The target is the DNA-binding transcriptional regulator BolA from Escherichia coli.

Target sequence: MMIRERIEEKLRAAFQPVFLEVVDESYRHNVPAGSESHFKVVLVSDRFTGERFLNRHRMIYSTLAEELSTTVHALALHTYTIKEWEGLQDTVFASPPCRGAGSIA

Starting antibody Fv, with heavy (HC) and light (LC) chains each numbered sequentially: VH: EVQLVQSGAEVKKPGASVKVSCKASGYTFTNHHIHWVRQAPGQGLEWIGYISPIYDYATYRRKFQGRVTMTADTSTSTVYMELSSLRSEDTAVYYCARESKLFKDDDGFAYWGQGTLVTVSS VL: DVQVTQSPSSLSASVGDRVTITCRSSQSLDFYGLFDALSWYLHKPGKAPQLLIYEASNLESGVPDRFSGSGSGTDFTLTISSLQPEDFATYYCQQYLLDPLTFGQGTKVEIK

Modelled complex:
């Protein structure tokens, strides 16, 4: 199973998102081809209701603990509740630059 | 310019309730959480909880659970904190503060209201 | 709950002195190797608290560079390299890794 697919499966199971995008962005970094080490995640779920930004990221990091301990080096996380997502639909959000701006070590 | 402006000082008797307001301006109100922090005389800062205005949803420190209610009015960009069953030890300056970032990993309180003195005396 | 404990509780210093205040956390404040979720505040009577340092070592915009933060994990330090008359205040560390958010008990800095 591809690492991206495993991430998608785990996040869907944990968060029941109304929208989920998982993109392998490893090609933007100085890593070997096929490394699957850097991902952008856009996750829209009411599991984040009332949660501070750091709490949401911890929920995702906890869900992906195995992948983060082995293959995944960085996650660029964009987390929203449904109401937040609806209020921001005409706003463009881009992944951070690949040198780890906004990424996790 | 981000501003948080709080309601004026209150004097209450034990057993009463107090409702403190915090009016936000200079930013999109629903994009940030508002925290409440108090300081009793001679004491340090104590976190009470926070509210997510977009959901009108609050999280409270356990010691305040059941006595505190936070609400938001998006039409006036105002957050309210109501503390009930007041005791003399609830005498404090109450601050609202804004969480600094919505989409980054760091959470400092860069913006604070001016504070509201609540005095509870018989 | 995460406890944060400051030392000393108070100190007296002269203008120009180097001042250090420590903050110890009951749990690591490391967030996955990216930063430590600790902030420092200055608080004067009759004023709102002022954020000085976030992520343990990042200077907040508009704060003089005589203030610096260091440390990681459970042990953190706020340093004032050359104390100024306006720096007499009570200083608080605050962890924001886990709910409930908690503050240190404060360190009062008196200028003589």
């Amino acid at each position: 199973m591809m690492i991206r697919e495993r991430i998608e499966e785990k996040l869907r199971a944990a968060f029941q998102p109304v929208f989920l995008e998982v993109v392998d962005e490893s090609y933007r970094h100085n890593v070997p081809a096929g490394s699957e080490s850097h991902f952008k995640v856009v996750l829209v779920s009411d599991r984040f209701t009332g949660e501070r930004f750091l709490n949401r990221h911890r929920m995702i990091y906890s869900t992906l603990a195995e992948e983060l301990s082995t293959t995944v080096h960085a996650l660029a996380l964009h987390t929203y509740t449904i109401k937040e997502w609806e209020g921001l639909q005409d706003t463009v959000f881009a992944s951070p630059p690949c040198r780890g701006a906004g990424s996790i070590a | 310019e981000v501003q948080l402006v709080q309601s004026g000082a209150e004097v209450k008797k034990p057993g009463a309730s107090v409702k403190v307001s915090c009016k936000a301006s200079g930013y999109t109100f629903t994009n940030h959480h508002i925290h409440w922090v108090r300081q009793a005389p001679g004491q340090g800062l104590e976190w009470i909880g926070y509210i997510s205005p977009i959901y009108d949803y609050a999280t409270y420190r356990r010691k305040f659970q059941g006595r505190v209610t936070m609400t938001a009015d998006t039409s006036t960009s105002t957050v309210y904190m109501e503390l009930s069953s007041l005791r003399s030890e609830d005498t404090a300056v109450y601050y609202c503060a804004r969480e600094s970032k919505l989409f980054k990993d760091d959470d400092g309180f860069a913006y604070w209201g001016q504070g509201t003195l609540v005095t509870v005396s018989s | 709950d995460v406890q944060v404990t400051q030392s000393p509780s108070s100190l007296s210093a002269s203008v120009g002195d180097r001042v250090t205040i420590t903050c110890r956390s009951s749990q690591s404040l490391d967030f996955y190797g990216l930063f430590d979720a600790l902030s420092w505040y200055l608080h004067k009577p009759g004023k709102a608290p002022q954020l000085l340092i976030y992520e343990a070592s990042n200077l907040e915009s508009g704060v003089p560079d005589r203030f610096s933060g260091s440390g990681s994990g459970t042990d953190f330090t706020l340093t004032i390299s050359s104390l100024q008359p306006e720096d007499f205040a009570t200083y608080y560390c605050q962890q924001y890794l886990l709910d409930p958010l908690t503050f240190g008990q404060g360190t009062k800095v008196e200028i003589k």

All structures and outcomes here come from computing and comparing models, not from measurement.

## Mutant 1

Against the starting design, HC Leu102→Phe/LC Leu34→Ser/LC Asp99→Gln ranks about equally for predicted binding. The pose shifts, and HC Phe102 reaches BolA's Pro97 and Gly100, while LC Ser34 stays peripheral. Neutral LC Gln99 gives up a salt bridge to target Arg52. Gains and losses may cancel, and the starting design remains the current lead.

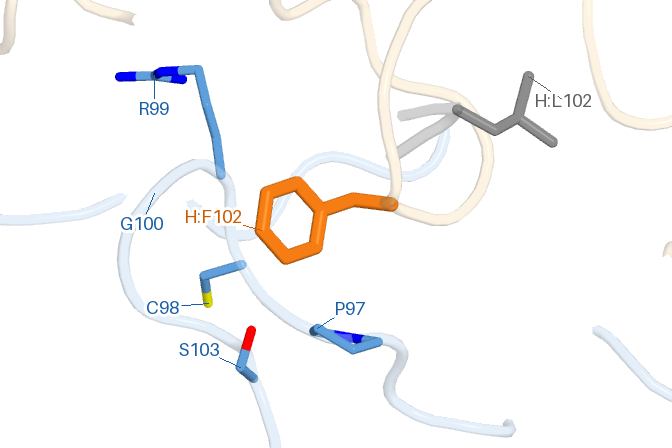
HC Leu102→Phe near target Pro97 and Gly100, with the old binder laid onto the new pose (old side chain gray, new orange, target blue). Dashes in these pictures mark polar contacts in a single prediction; the text follows the consensus of the predictions, so the two can differ.

## Mutant 2

With LC Tyr32→Trp, predicted binding moves slightly downward. The larger ring extends from target Tyr61 to Ser62 and Ala65, but the pose shifts and HC Tyr50 loses its hydrogen bond to the target's Gly50 backbone. Extra bulk here may cost contacts elsewhere.

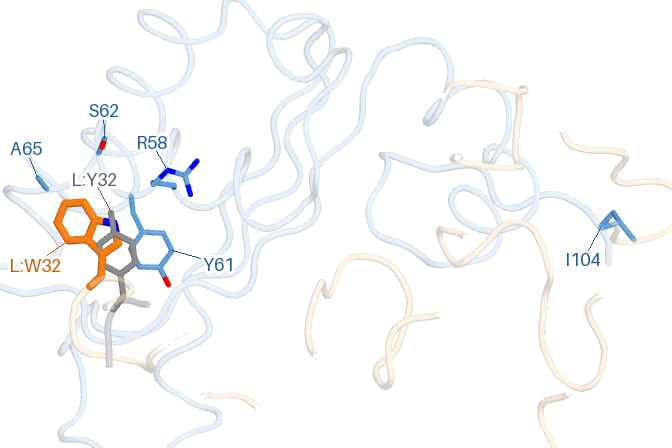
LC Tyr32→Trp beside target Tyr61, Ser62 and Ala65.

## Mutant 3

HC Tyr57→His/LC Tyr96→Gln/LC Leu98→Tyr lowers predicted affinity. HC His57 keeps target Gly50 but loses Thr49, while LC Tyr98 settles against target Arg58. LC Gln96 preserves its backbone hydrogen bond to target Arg52. No single substitution can be blamed.

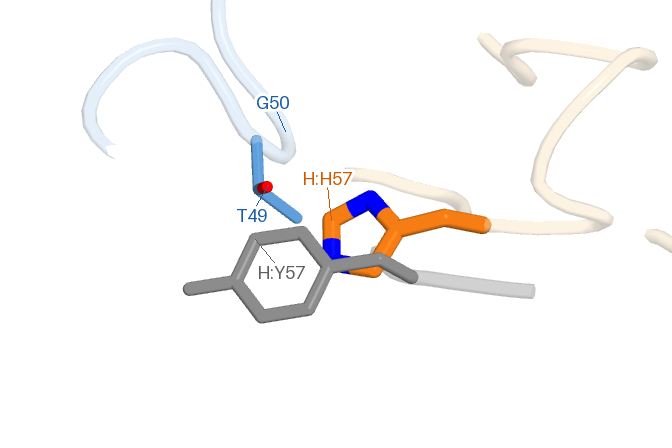
HC Tyr57→His beside target Thr49 and Gly50.

## Mutant 4

Compared with the current lead, HC Asp105→Pro ranks higher for predicted binding. Aspartate hydrogen-bonds to target His57, whereas proline rests against both Leu54 and His57. Its nonpolar ring plausibly suits this helical surface and may steady the loop, where HC Phe103 gains target Phe53 and Glu84. This becomes the current lead.

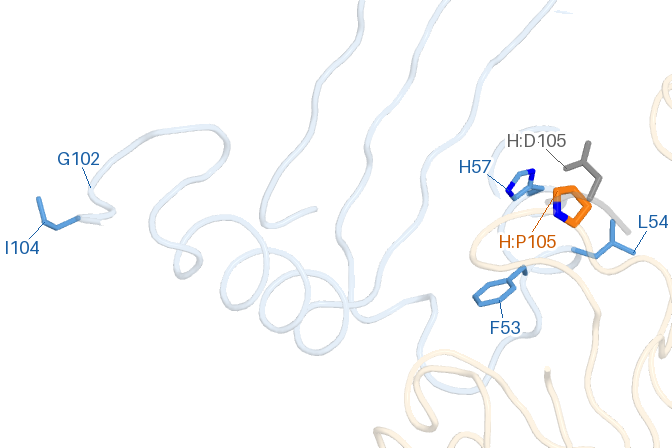
HC Asp105→Pro beside target Phe53, Leu54 and His57.

## Mutant 5

For LC Tyr32→Phe, the direction of predicted binding is downward. Both rings touch target Arg58 and Tyr61, so local contacts don't explain the drop. Elsewhere, HC Tyr55 loses a hydrogen bond to target Thr81, which may contribute.

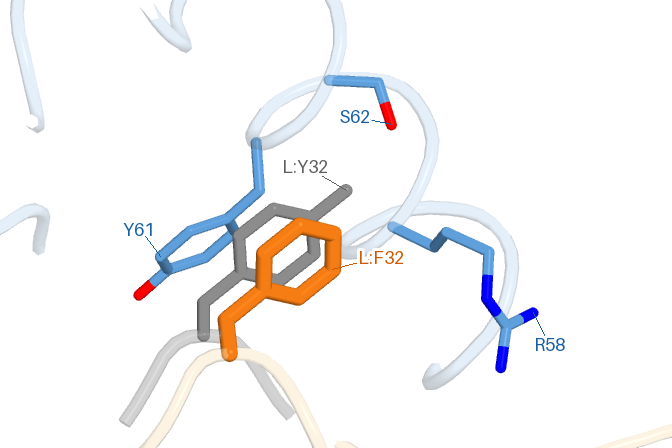
LC Tyr32→Phe beside target Arg58, Tyr61 and Ser62.

## Mutant 6

HC Tyr50→Asp/HC Tyr57→Thr/LC Ala37→Trp sharply lowers predicted affinity. The complex cannot be modelled reliably, so the new contacts are unknown. In the current lead, HC Tyr50 hydrogen-bonds to the target backbone at Gly50 and Arg52, and HC Tyr57 touches target Gly50. Removing those rings could be costly, as could crowding from LC Trp37.

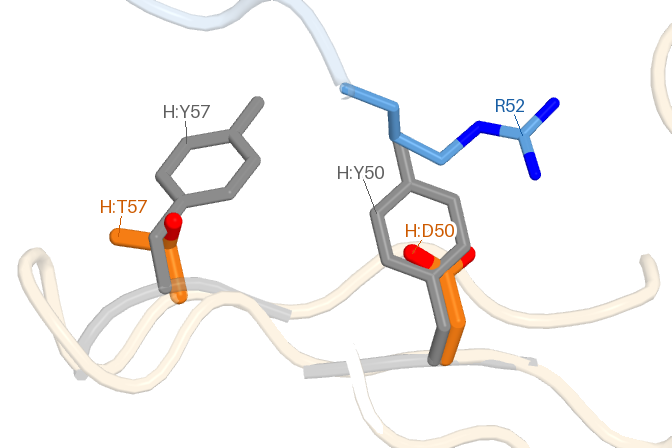
HC Tyr50→Asp/HC Tyr57→Thr with target Arg52, the old binder laid onto the new pose.

## Mutant 7

HC Lys104→Ser ranks about level with the current lead for predicted binding. Either side chain only grazes target Phe53, suggesting that the lysine's length and charge add little. The substitution is not kept.

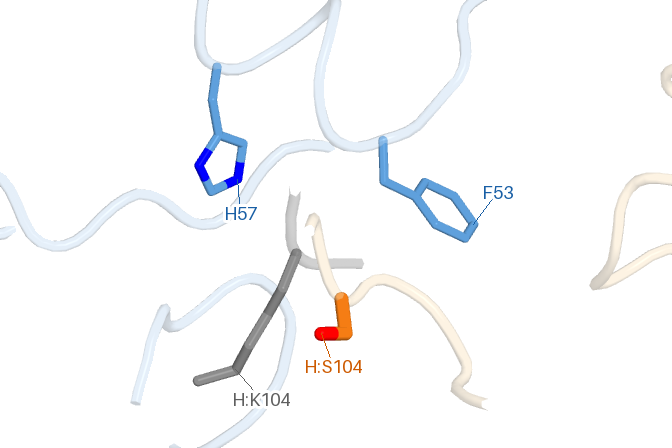
HC Lys104→Ser near target Phe53 and His57.

## Mutant 8

HC Phe103→Val sends predicted binding downward. Phenylalanine lies against target Phe53, Tyr80, Glu84 and Leu88, while valine finds no lasting contact and the pose shifts. The short, branched side chain probably cannot reach across this largely hydrophobic patch.

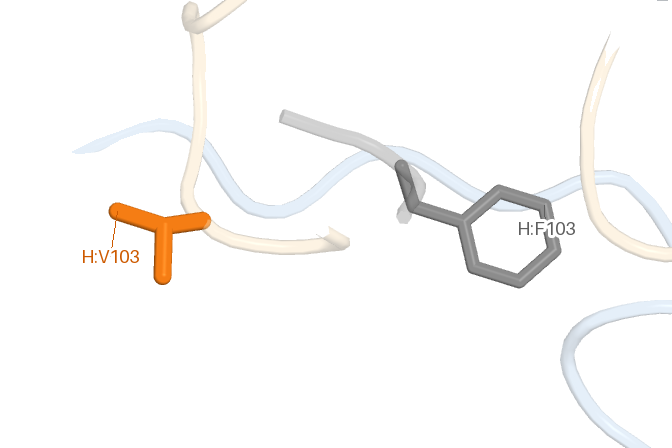
HC Phe103→Val, with the old binder laid onto the new pose and no target residue close enough to draw.

## Mutant 9

HC Tyr57→Ser/HC Asp106→Leu/LC Leu97→Val reduces modelled affinity. HC Ser57 loses hold of target Gly50, and HC Leu106 cannot make aspartate's salt bridge to target Arg52. LC Val97 retains its backbone hydrogen bond to target Arg58, making the HC changes likelier causes, though neither is isolated.

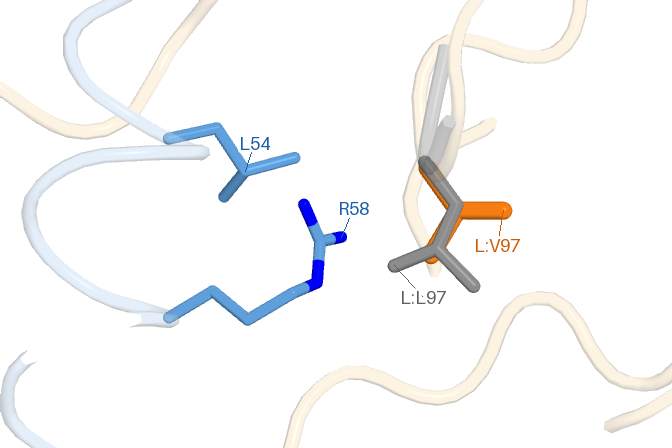
LC Leu97→Val beside target Leu54 and Arg58.

## Mutant 10

Against the current lead, HC Tyr55→Asp/HC Lys101→Ser/LC Tyr32→Phe ranks higher for predicted binding. HC Asp55 keeps a hydrogen bond to target Thr81, but loses Lys83 and sits near the like-charged Glu84. HC Ser101 remains marginal, and LC Phe32 keeps the same partners.

Nearby, HC Tyr50 and HC Thr59 gain hydrogen bonds to the target backbone, and HC Tyr57 regains target Thr49, so this region may fit better. All three substitutions carry forward, with the credit undivided.

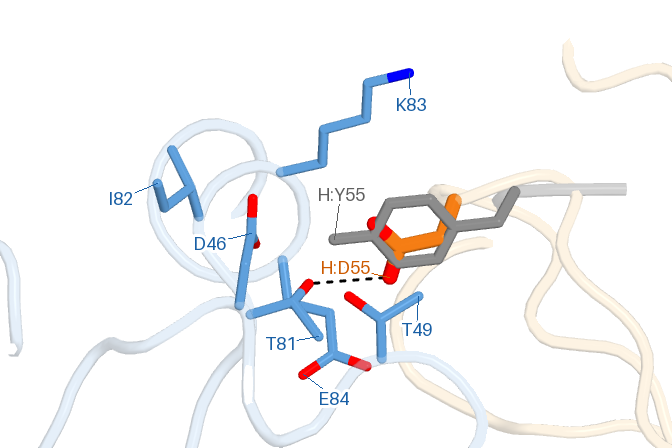
HC Tyr55→Asp among target Thr49, Thr81, Lys83 and Glu84.

## Mutant 11

With HC Ser100→Arg, predicted binding moves upward. Neither residue consistently touches BolA, so the effect is presumably indirect. HC Asp107 gains a hydrogen bond to the target's Leu54 backbone, while HC Tyr50 loses some of its own. The contacts offer no clear explanation, but this becomes the current lead.

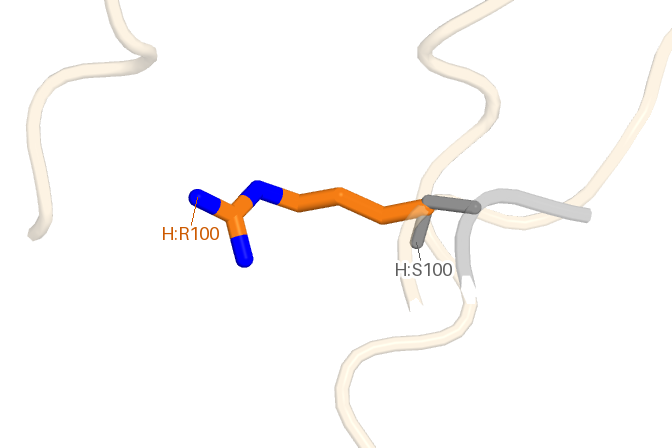
HC Ser100→Arg, with no target residue close enough to draw.

## Mutant 12

LC Phe32→Tyr leaves predicted affinity essentially unchanged. The restored tyrosine touches target Tyr61 but not Arg58. Since tyrosine was favored in mutant 5, the hydroxyl's value seems to depend on the surrounding design. Phenylalanine stays.

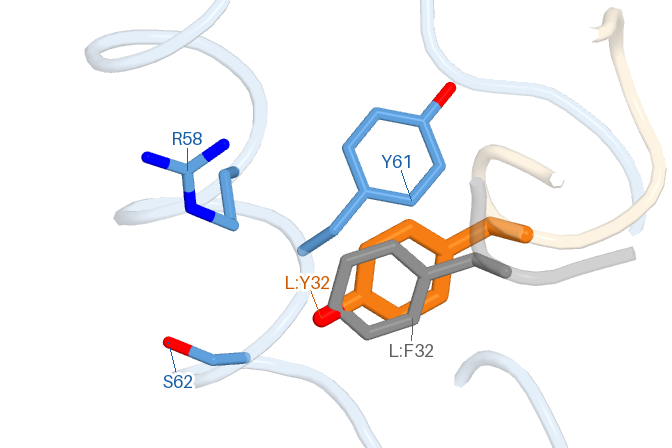
LC Phe32→Tyr beside target Arg58, Tyr61 and Ser62.

## Mutant 13

HC His33→Phe ranks about equally with the current lead for predicted binding. Histidine only brushes BolA, while phenylalanine presses against target Glu51, Arg52 and Phe53. HC Ile54 loses target Glu84, perhaps offsetting the gain. Histidine stays.

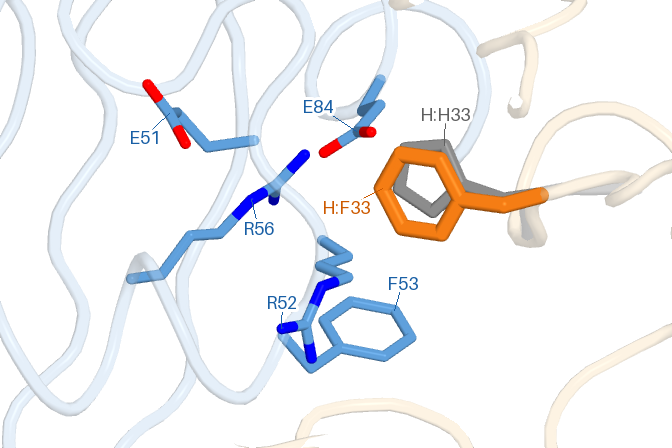
HC His33→Phe beside target Glu51, Arg52 and Phe53.

## Mutant 14

For LC Leu97→Asp, predicted binding shows no real movement. Aspartate keeps the backbone hydrogen bond to target Arg58, adds another to Arg52 and forms a salt bridge with Arg58. The cost of stripping water from these charges may cancel the benefit. Leucine stays.

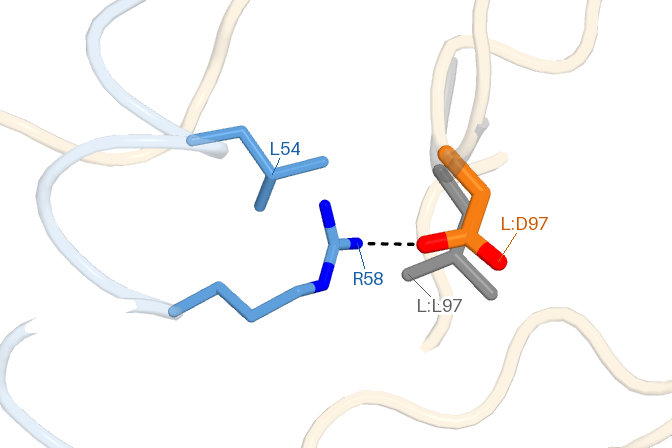
LC Leu97→Asp beside target Leu54 and Arg58.

## Mutant 15

HC Asp107→Trp keeps computed affinity about the same. Tryptophan merely skims target Arg52, giving up a salt bridge there and a hydrogen bond to the target's Leu54 backbone. HC Tyr50 regains its bond to the target's Arg52 backbone, which may compensate. The current lead stands.

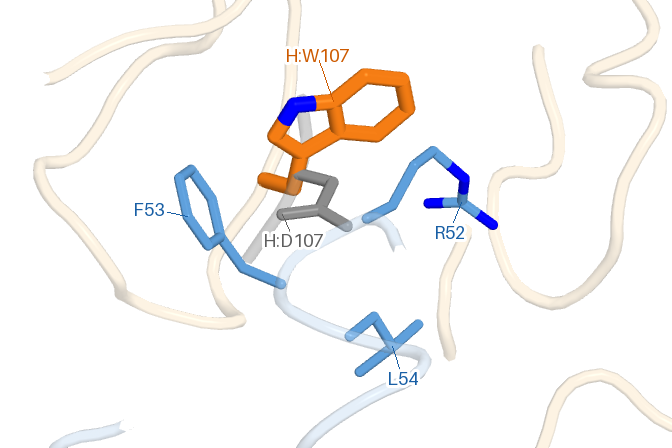
HC Asp107→Trp near target Arg52, Phe53 and Leu54.

## Mutant 16

HC Leu102→Asp/HC Phe103→Ile/LC Leu97→Tyr ranks alongside the current lead for predicted binding. The HC pair leaves target Phe53, His78 and Tyr80 for Arg99 and Gly100, while LC Tyr97 keeps the backbone bond to target Arg58. New partners may explain why losing the ring is tolerated here, unlike in mutant 8. None is kept.

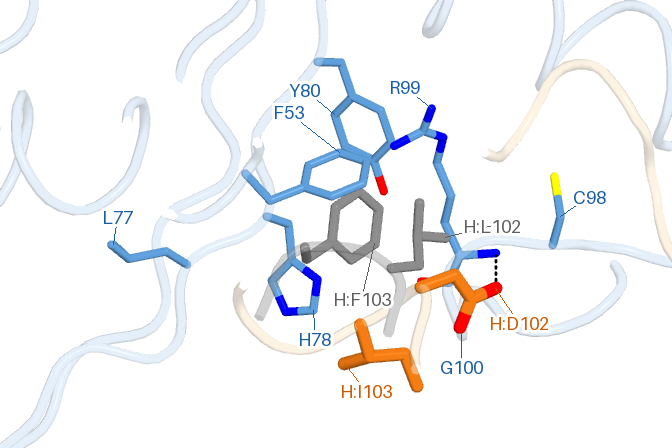
HC Leu102→Asp/HC Phe103→Ile with target Phe53, His78, Tyr80, Arg99 and Gly100.

## Mutant 17

HC Asp55→Tyr takes predicted binding downward. Tyrosine adds a hydrogen bond to target Asp46 and contact with Lys83. However, HC Tyr57, HC Leu102 and HC Phe103 lose target Thr49, Phe53 and His78, respectively. This reversal supports keeping aspartate, whose smaller size may let other residues seat better.

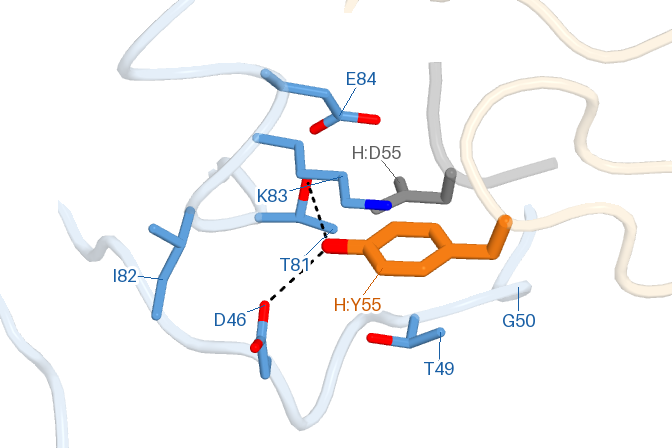
HC Asp55→Tyr among target Asp46, Thr49, Thr81 and Lys83.

## What BolA wants from a binder

The best design is mutant 11, which ranks far above the start for predicted binding. It carries HC Tyr55→Asp/HC Ser100→Arg/HC Lys101→Ser/HC Asp105→Pro/LC Tyr32→Phe.

Final sequence: VH: EVQLVQSGAEVKKPGASVKVSCKASGYTFTNHHIHWVRQAPGQGLEWIGYISPIDDYATYRRKFQGRVTMTADTSTSTVYMELSSLRSEDTAVYYCARERSLFKPDDGFAYWGQGTLVTVSS VL: DVQVTQSPSSLSASVGDRVTITCRSSQSLDFFGLFDALSWYLHKPGKAPQLLIYEASNLESGVPDRFSGSGSGTDFTLTISSLQPEDFATYYCQQYLLDPLTFGQGTKVEIK

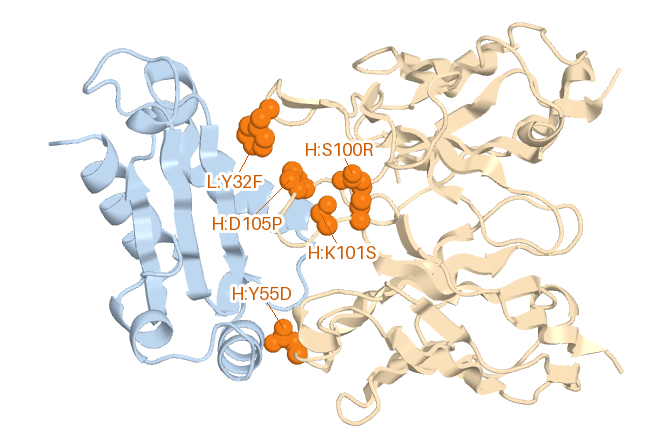
The final complex, with BolA pale blue, the binder pale orange and side chains that differ from the start as orange spheres.

The predictions favor nonpolar cover for BolA's helix from Phe53 to Tyr61, supplied by HC Pro105, LC Phe31, LC Phe32 and LC Phe35. They also favor a large hydrophobic side chain such as HC Phe103 near target His78 and Tyr80. Along the target's Thr49 to Arg52 loop, the best design retains the aromatic HC Tyr50 and HC Tyr57, while LC Asp99 and HC Asp107 pair with target Arg52, though each acid appears replaceable. Compact HC Asp55 is preferred beside target Thr81, and HC Arg100 seems to help indirectly. LC Leu97 bonds through its backbone and appears tolerant of other side chains.

The models argue against tryptophan at LC position 32, valine at HC position 103 and the tested combinations that replace HC Tyr57, especially the one that also changes HC Tyr50 and LC Ala37. Extra contacts at one residue often leave predicted binding flat or lower, so judge each substitution by the whole interface.